The target is an AraC family transcriptional regulator from Xanthobacteraceae; its residues are written without a prefix: MTAKKQHDDKKVKLAQEWIENNFSSNFLLEELADKLGLSLRSLRRRFKEATGETPMQYLQDVRLETAKQLLTSDVLSIDQVGYRVGYDDRSYFSRLFKQRTKLSPGEFRKAAMKNEQGA
The starting design is an antibody Fv, with heavy-chain residues marked H:, light-chain residues marked L:, and each chain numbered sequentially: VH: EVQLVESGGGLVQPGGSLRLSCVASGFTFSDYGMNWVRQAPGKGLEWLSYINSDGDYTYYADSVKGRFTISRDNAKNSMYLQMNSLRAEDTAVYYCVREDFRFSPSGQRVVSRSWGQGTLVTVSS VL: DIVMTQSPLSLPVTPGEPASISCRSSQSVQLGNNNYLDWYLQKPGQSPQLLIYLASNRASGVPDRFSGSGSGTDFTLKISRVEAEDVGVYYCMQHLLLLTFGQGTRLEIK

Predicted structure:
Amino acid sequence: MTAKKQHDDKKVKLAQEWIENNFSSNFLLEELADKLGLSLRSLRRRFKEATGETPMQYLQDVRLETAKQLLTSDVLSIDQVGYRVGYDDRSYFSRLFKQRTKLSPGEFRKAAMKNEQGA
Amino acid sequence: EVQLVESGGGLVQPGGSLRLSCVASGFTFSDYGMNWVRQAPGKGLEWLSYINSDGDYTYYADSVKGRFTISRDNAKNSMYLQMNSLRAEDTAVYYCVREDFRFSPSGQRVVSRSWGQGTLVTVSS
Amino acid sequence: DIVMTQSPLSLPVTPGEPASISCRSSQSVQLGNNNYLDWYLQKPGQSPQLLIYLASNRASGVPDRFSGSGSGTDFTLKISRVEAEDVGVYYCMQHLLLLTFGQGTRLEIK
Repeated sequence: MTAKKQHDDKKVKLAQEWIENNFSSNFLLEELADKLGLSLRSLRRRFKEATGETPMQYLQDVRLETAKQLLTSDVLSIDQVGYRVGYDDRSYFSRLFKQRTKLSPGEFRKAAMKNEQGA
Repeated sequence: EVQLVESGGGLVQPGGSLRLSCVASGFTFSDYGMNWVRQAPGKGLEWLSYINSDGDYTYYADSVKGRFTISRDNAKNSMYLQMNSLRAEDTAVYYCVREDFRFSPSGQRVVSRSWGQGTLVTVSS
Repeated sequence: DIVMTQSPLSLPVTPGEPASISCRSSQSVQLGNNNYLDWYLQKPGQSPQLLIYLASNRASGVPDRFSGSGSGTDFTLKISRVEAEDVGVYYCMQHLLLLTFGQGTRLEIK
């Protein structure tokens, strides 16, 4: 996430900070664009130019990295993790997580807990 | 109207066993995780155990791990706490408590964390 | 385990005066912009009832004299003008990881 902020577009940096602080909510990109004084089209273009990603890809990155951190222990159910990071459908969260990490959330947890015990 | 009704409390000797029930109504029980919480007379609240909506995940406080077993039967809208090897310090009012969210499409899907009225368990010889 | 510490544990208050209760957690209960900290009131002979959820949001039907604030590890419940019906034990509860409760603050009319 920090490397994605090494650019000169001030409004895109504000958008990144907004996403990092509000990732657990469902928000519309139009609302974010309005807050920044940008059209949605301008927000998407400048965000892509500055970071190499769309705003939605960035949101997914923040959510899934946070989910990985929560999965390092077994004190939350998979549903609780998904809810905490802003997903509203268990099947969608699990598929996206697996698509991104190659492991289901449960498989990821099992591997992460084994590595901590072994390390 | 959300209602949670605990039952099964009573007087039991140390070393004995007791099974508590919590019957839910007024909401889709199978969409929610559930907790057991207790309160010893004149004391504060202590969380005991959690079970997720479909029952494949459970977690226990250290004070009851190995002695208590949480379970649920979604067809009966019921959650249970099997309490074994009871001790005097297990004397308390036991509450069932619904999780404050269901997995839904809104960031405003926080719901009231609902509590039952409690059932008294007394462990005494 | 996240340990919740309340102060004071006993709070005698004159009716009409403000009251303030502190709750501190042993580690942050914040994730993103959400603070997973709720406040409950347990009136004599009753089950706990929700006052404040996610640090600062009043539950339905809770009078506006109750307010919550704070973030991370430090939280405060305020009652702007205490009324006789506010007597009871106030609990903070974190629910980021499991559920853990503060020791309770007994509010009494003096």
The structures and the outcomes described here are all computed by a structural model: they are likely, but no experiment has verified them.

The first design carries three mutations relative to the starting antibody, which serves as the reference: S to Y at position 53 and Y to F at position 57, both in CDR-H2, and N to Y at position 34 in CDR-L1. In the reference, H:S53 only grazes D79. H:Y57 does much more, hydrogen bonding to the backbone of D74, V75 and L76 and resting against D74, L76 and S77. L:N34 hydrogen bonds to S24. The combination is strongly disfavored by the calculation, and the reference stays. The model gives no reliable placement for the new side chains. Phenylalanine keeps the ring of H:Y57 but lacks the hydroxyl, so lost hydrogen bonding may contribute, though the three changes cannot be separated.

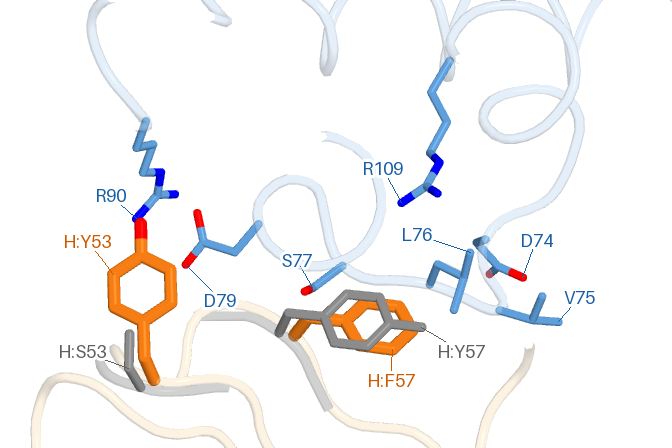
H:S53Y and H:Y57F laid onto the earlier design's pose, with old side chains gray, new ones orange, and target residues D74, V75, L76, S77, D79, R90 and R109 blue. Only one of the repeated predictions is pictured each time, with dashes for its possible hydrogen bonds; the text counts only contacts that most of the models share.

The next design returns to the reference and makes one mutation, S to G at position 53 of the heavy chain. This removes the small hydroxyl side chain that brushes D79. The calculation strongly disfavors it, so nothing is carried forward. The complex is no longer placed with confidence, and so slight a contact does not explain so large an effect.

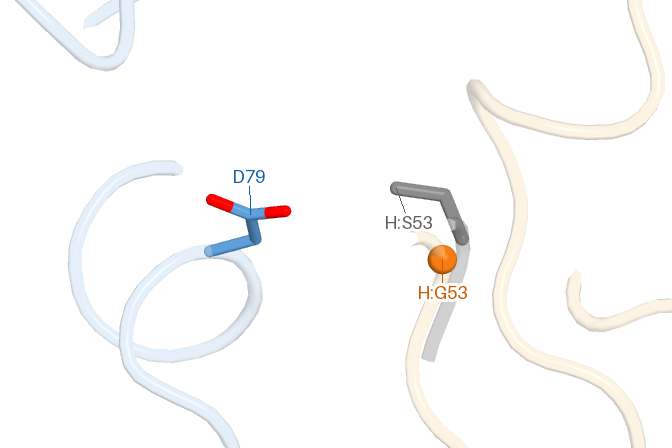
H:S53G laid onto the earlier design's pose, near target residue D79.

Position 57 of the heavy chain now changes alone, from Y to H. The tyrosine is the CDR-H2 residue that hydrogen bonds to the backbone of D74, V75 and L76 while covering D74, L76 and S77. Histidine in its place is strongly disfavored, and the reference is unchanged. No trustworthy set of new contacts emerges. Histidine is still aromatic and polar, but it is smaller and has no phenol hydroxyl, which probably matters where the tyrosine makes so many contacts.

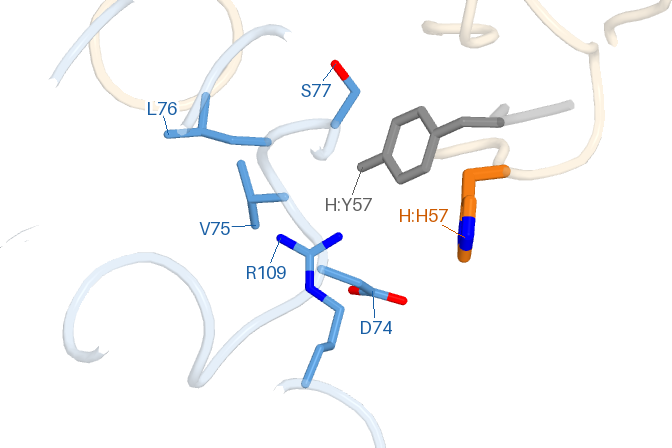
H:Y57H with target residues D74, V75, L76, S77 and R109.

In CDR-L3, L to F at position 97 replaces a side chain that sits against V75 and L76, a greasy patch of the target. By the calculation this mutation is strongly disfavored, and the leucine remains. The model cannot settle on a binding arrangement for the variant. Phenylalanine is just as hydrophobic, so the likelier problem is its larger, flat ring in a space that suits leucine.

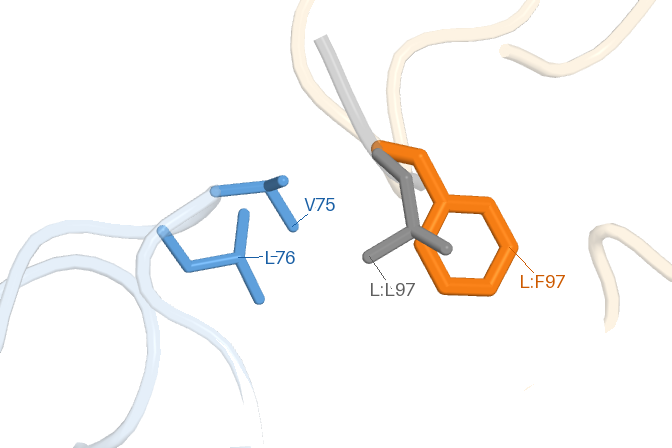
L:L97F laid onto the earlier design's pose, with target residues V75 and L76.

Another design combines three heavy-chain mutations: Y to N at position 50 in CDR-H2, and F to V at position 101 and G to Y at position 107 in CDR-H3. H:Y50 lies against Q80, H:F101 covers Q80 and Y83, and H:G107 has only a marginal contact with N26. Together the changes are strongly disfavored by the calculation, leaving the reference in place. The new contacts cannot be read with any certainty. Two aromatic rings are lost around Q80, a plausible part of the cause, but the bulk added at position 107 could also contribute.

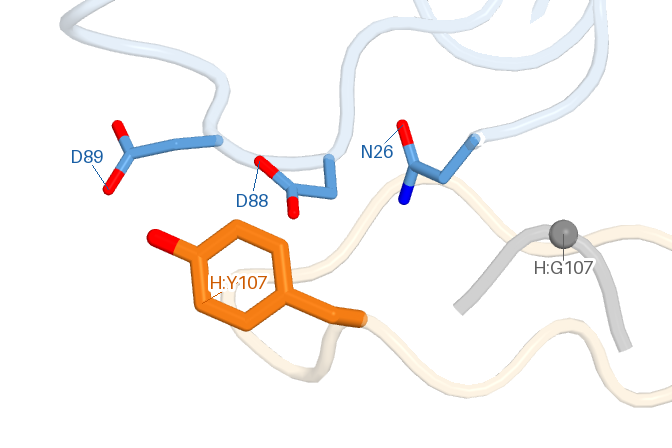
H:G107Y laid onto the earlier design's pose, with target residues N26, D88 and D89.

Three mutations also come together in the following design: Y to E at position 59 in CDR-H2, and L to M at position 96 and L to F at position 98 in CDR-L3. H:Y59 rests on D74 and V75, L:L98 touches V75, and L:L96 uses its backbone, not its side chain, to hydrogen bond to R84. The set is strongly disfavored, so the reference holds. Its interface is not confidently modelled. One likely contributor is charge, since glutamate would bring a negative group close to the acidic D74.

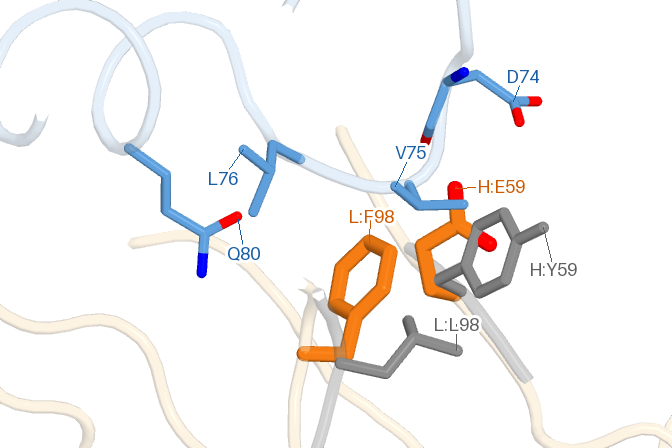
H:Y59E and L:L98F laid onto the earlier design's pose, with target residues D74, V75, L76 and Q80.

D to W at position 56 of the heavy chain swaps a small acidic residue for a large aromatic one in CDR-H2. The aspartate has no lasting contact with the target. Even so, the calculation strongly disfavors the tryptophan, and the reference keeps its aspartate. The variant has no dependable pose, and the contacts of the old residue offer no explanation.

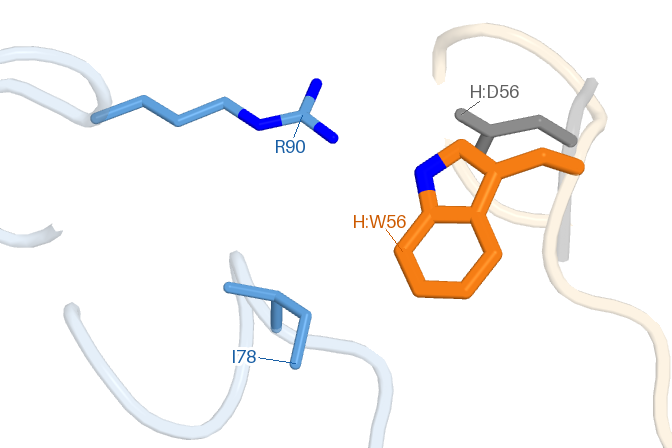
H:D56W laid onto the earlier design's pose, with target residues I78 and R90.

P to V at position 105 alters CDR-H3 at a residue that makes no stable contact of its own. This mutation, too, is strongly disfavored by the calculation, and the proline stays. Where the variant would sit is unclear. The contacts do not account for the result; an effect on the shape of the loop is possible, because proline is more rigid than valine.

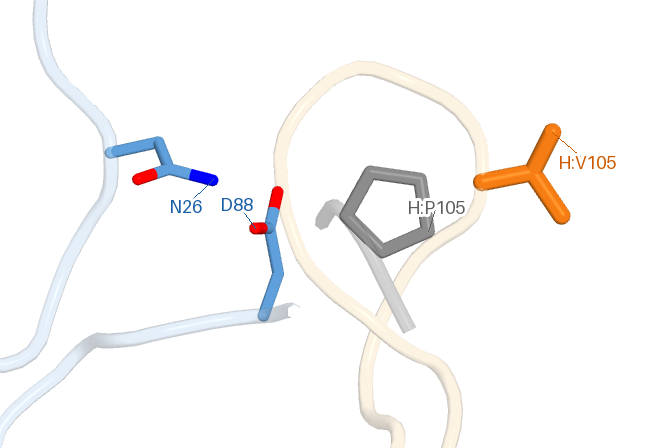
H:P105V laid onto the earlier design's pose, with target residues N26 and D88.

Elsewhere in CDR-H3, F to E at position 103 replaces an aromatic ring that lies against Y83, D88, D89 and R90. The calculation comes out strongly against glutamate, and the reference is kept. No new arrangement can be trusted. The mutation removes a hydrophobic ring and puts a negative charge near two aspartates, so lost packing and repulsion are both reasonable suspects.

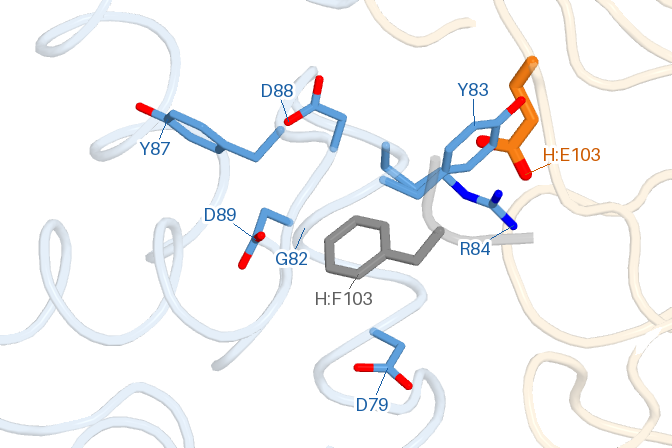
H:F103E laid onto the earlier design's pose, with target residues D79, G82, Y83, R84, Y87, D88 and D89.

Position 105 of the heavy chain is changed again, this time from P to L, still with no steady target contact to lose. Leucine is strongly disfavored, and the reference does not move. The model is again unsure of the complex. As with valine, a flexible residue takes the place of a rigid one, which may disturb the loop, but the contacts do not show this.

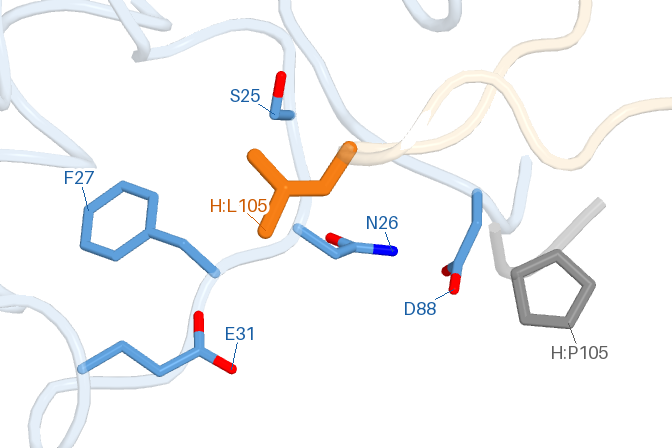
H:P105L laid onto the earlier design's pose, with target residues S25, N26, F27, E31 and D88.

Three mutations are then tried together: F to Y at position 101 and V to P at position 111, both in CDR-H3, and N to L at position 34 in CDR-L1. H:F101 covers Q80 and Y83, H:V111 has no steady contact, and L:N34 hydrogen bonds to S24. This combination is favored by the calculation and becomes the new reference. H:Y101 still lies against Q80, L:L34 trades the hydrogen bond for packing against S24, and H:P111 remains without a steady contact. H:R109 gains a hydrogen bond to the backbone of S24. Tyrosine preserves the aromatic ring at position 101, which may help, but the benefit cannot be assigned to any one mutation.

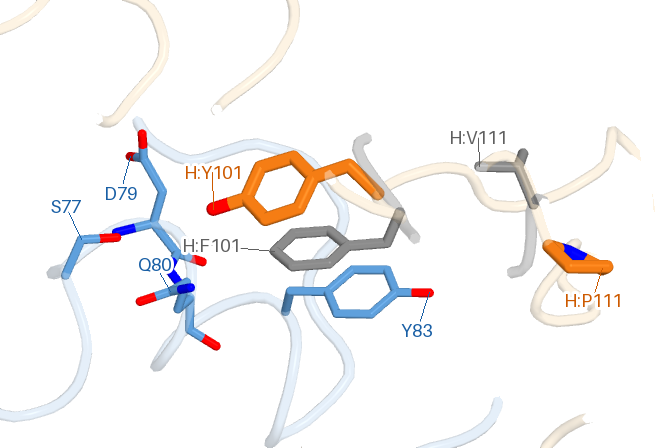
H:F101Y and H:V111P with target residues S77, D79, Q80 and Y83.

From this new reference, a design combines F to P at position 103 in CDR-H3, G to L at position 32 in CDR-L1 and L to K at position 98 in CDR-L3. H:F103 now sits against G86 and D88, L:G32 skims E20, N21 and F23, and L:L98 covers V75. The calculation strongly disfavors the trio, and it is dropped. The antibody shifts on the target. L:L32 reaches E20, but H:P103 and L:K98 have no steady contact, and the contacts of H:Y50 with Q80, H:D54 with R90 and H:Y57 with the backbone of D74 all disappear. A charged lysine is a poor match for V75, though it is only one of three changes.

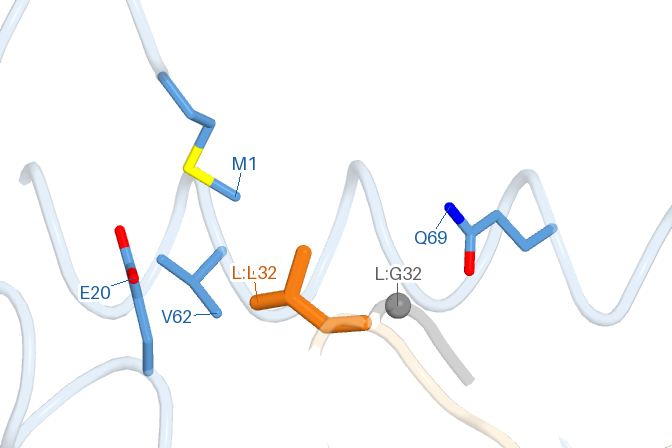
L:G32L, with the old binder laid onto the new pose, and target residues M1, E20, V62 and Q69.

The next three mutations are all in the heavy chain: Y to P at position 59, D to G at position 100 and F to V at position 103. H:Y59 rests on D74 and V75, H:D100 has no steady contact, and H:F103 touches G86 and D88. The result is strongly disfavored, and the reference stands. None of the three new residues holds a steady contact. There are gains, as H:S53 hydrogen bonds to D79, H:Y57 lies against V75 and H:R109 hydrogen bonds to the backbone of G86. They do not appear to make up for the two lost aromatic side chains.

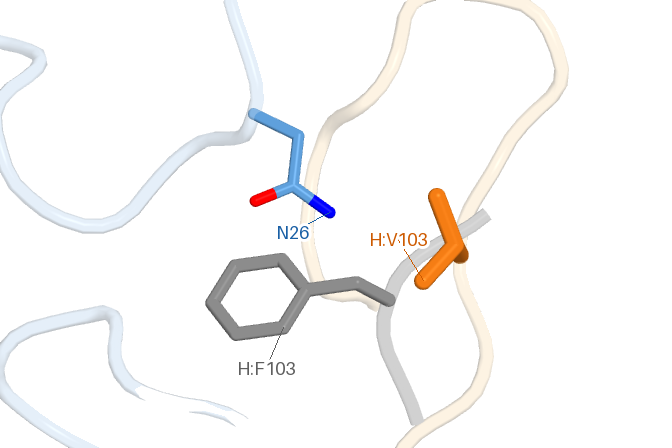
H:F103V, with the old binder laid onto the new pose, and target residue N26.

Y to W at position 59 and F to N at position 103 of the heavy chain are next paired with N to Y at position 33 in CDR-L1. H:Y59 and H:F103 have the contacts just described. L:N33 forms a backbone-to-backbone hydrogen bond with N21, lies against N21 and hydrogen bonds to N22. Together these mutations are strongly disfavored by the calculation, so the reference is retained. The new contacts are not reliably modelled. Tyrosine is much larger than the asparagine it replaces, which could crowd this close polar contact, but the other two changes may weigh as much.

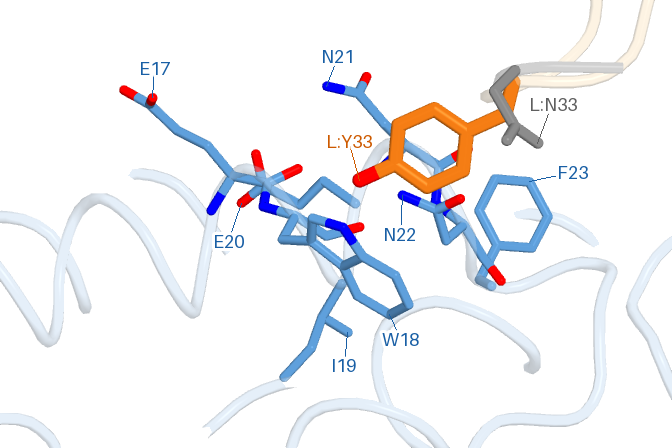
L:N33Y laid onto the earlier design's pose, with target residues E17, W18, I19, E20, N21, N22 and F23.

A further combination has F to P at position 103 and R to P at position 113 in CDR-H3, with N to S at position 33 in CDR-L1. H:R113 has no steady target contact; the other two positions are as before. The design is disfavored, clearly but less severely than many others. L:S33 keeps the backbone pairing with N21 and adds a side-chain hydrogen bond to that residue's backbone, but the bond to N22 is gone. H:P103 touches nothing steadily, and H:R109 loses its bond to the backbone of S24. The missing aromatic ring at 103 may be part of the cost.

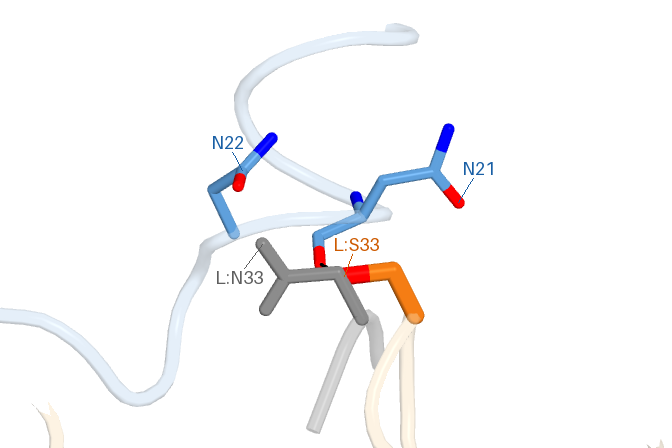
L:N33S with target residues N21 and N22.

G to V at position 32 in CDR-L1 is tested alone, where the glycine only skims E20, N21 and F23. The calculation disfavors it, and the glycine stays. L:V32 does make new contacts, with E20, F23 and V62. H:F103 also reaches S24 and S25, and L:L31 reaches L70. In exchange, H:Y57 loses its hydrogen bond to the backbone of L76, H:R109 its bond to the backbone of S24, and L:L31 its contact with R84. The added bulk probably disturbs neighboring contacts worth more than those it brings.

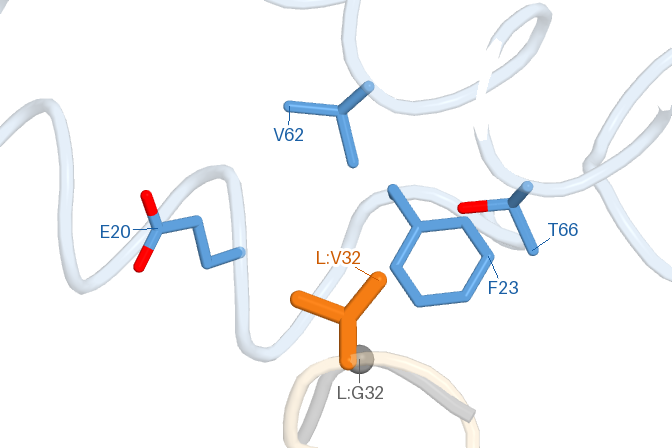
L:G32V, with the old binder laid onto the new pose, and target residues E20, F23, V62 and T66.

G to M at position 33 puts a long, flexible side chain into CDR-H1, where the glycine has no steady contact. This mutation is favored by the calculation, and the design becomes the reference. H:M33 lies against Q80, H:Y50 gains a hydrogen bond to the backbone of V75, and H:Y57 gains one to R109. The salt bridge between H:D54 and R90 is lost, as are the bonds from H:Y57 to the backbone of V75 and L76. Methionine probably helps by filling space beside Q80.

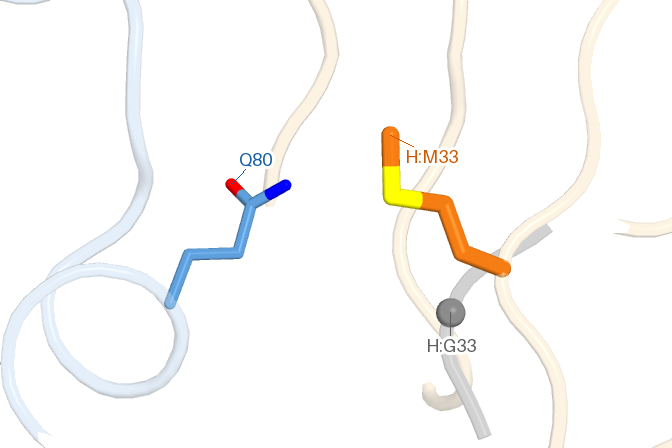
H:G33M with target residue Q80.

The best design overall is therefore the starting antibody with H:G33M, H:F101Y, H:V111P and L:N34L. The calculation favors it strongly over the start, with moderate confidence in its interface: VH: EVQLVESGGGLVQPGGSLRLSCVASGFTFSDYMMNWVRQAPGKGLEWLSYINSDGDYTYYADSVKGRFTISRDNAKNSMYLQMNSLRAEDTAVYYCVREDYRFSPSGQRVPSRSWGQGTLVTVSS VL: DIVMTQSPLSLPVTPGEPASISCRSSQSVQLGNLNYLDWYLQKPGQSPQLLIYLASNRASGVPDRFSGSGSGTDFTLKISRVEAEDVGVYYCMQHLLLLTFGQGTRLEIK

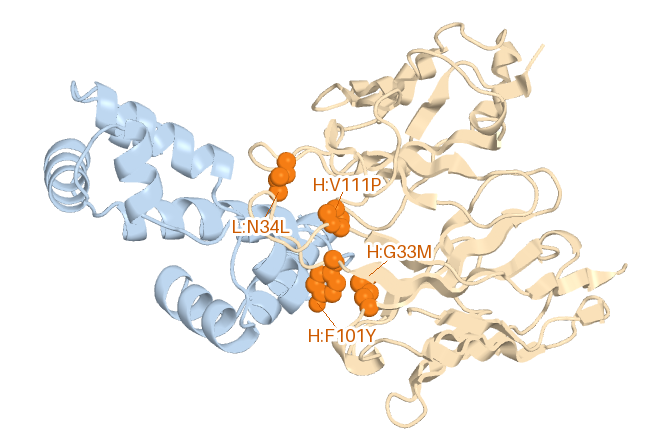
The whole final complex, with the target pale blue, the binder pale orange, and the side chains that differ from the start shown as orange spheres.

For this target, the predictions favor a heavy chain that surrounds Q80 with medium-sized and aromatic side chains: methionine at 33 and tyrosine at 50 and 101. Methionine is supported on its own, whereas tyrosine at 101 was tested only in company. Tyrosine at 57 is the clearest requirement in CDR-H2, since histidine alone fails there and phenylalanine fails within a combination. Tyrosine at 59 suits D74 and V75; glutamate, proline and tryptophan all fare badly there, though never alone. Phenylalanine is the safest choice at 103: glutamate fails by itself, and every design with proline, valine or asparagine there also loses ground.

On the light chain, the predictions favor leucine at 97 against V75 and L76, and probably at 98 too, where the evidence comes only from combinations. Asparagine at 33 suits the polar pair N21 and N22, again with that doubt. Glycine at 32 is best left small, as valine alone is disfavored. R84 is held by backbone hydrogen bonds from L:H95 and L:L96, so the shape of that loop probably matters as well as its side chains.

What to avoid is extra bulk beside the light-chain contacts, negative charge near D74, D88 and D89, and changes to H:S53, H:D56 or H:P105 merely because they touch little. Those three positions are sensitive in the model for reasons the contacts do not reveal. The salt bridge from H:D54 to R90, by contrast, seems dispensable, since the best design does without it.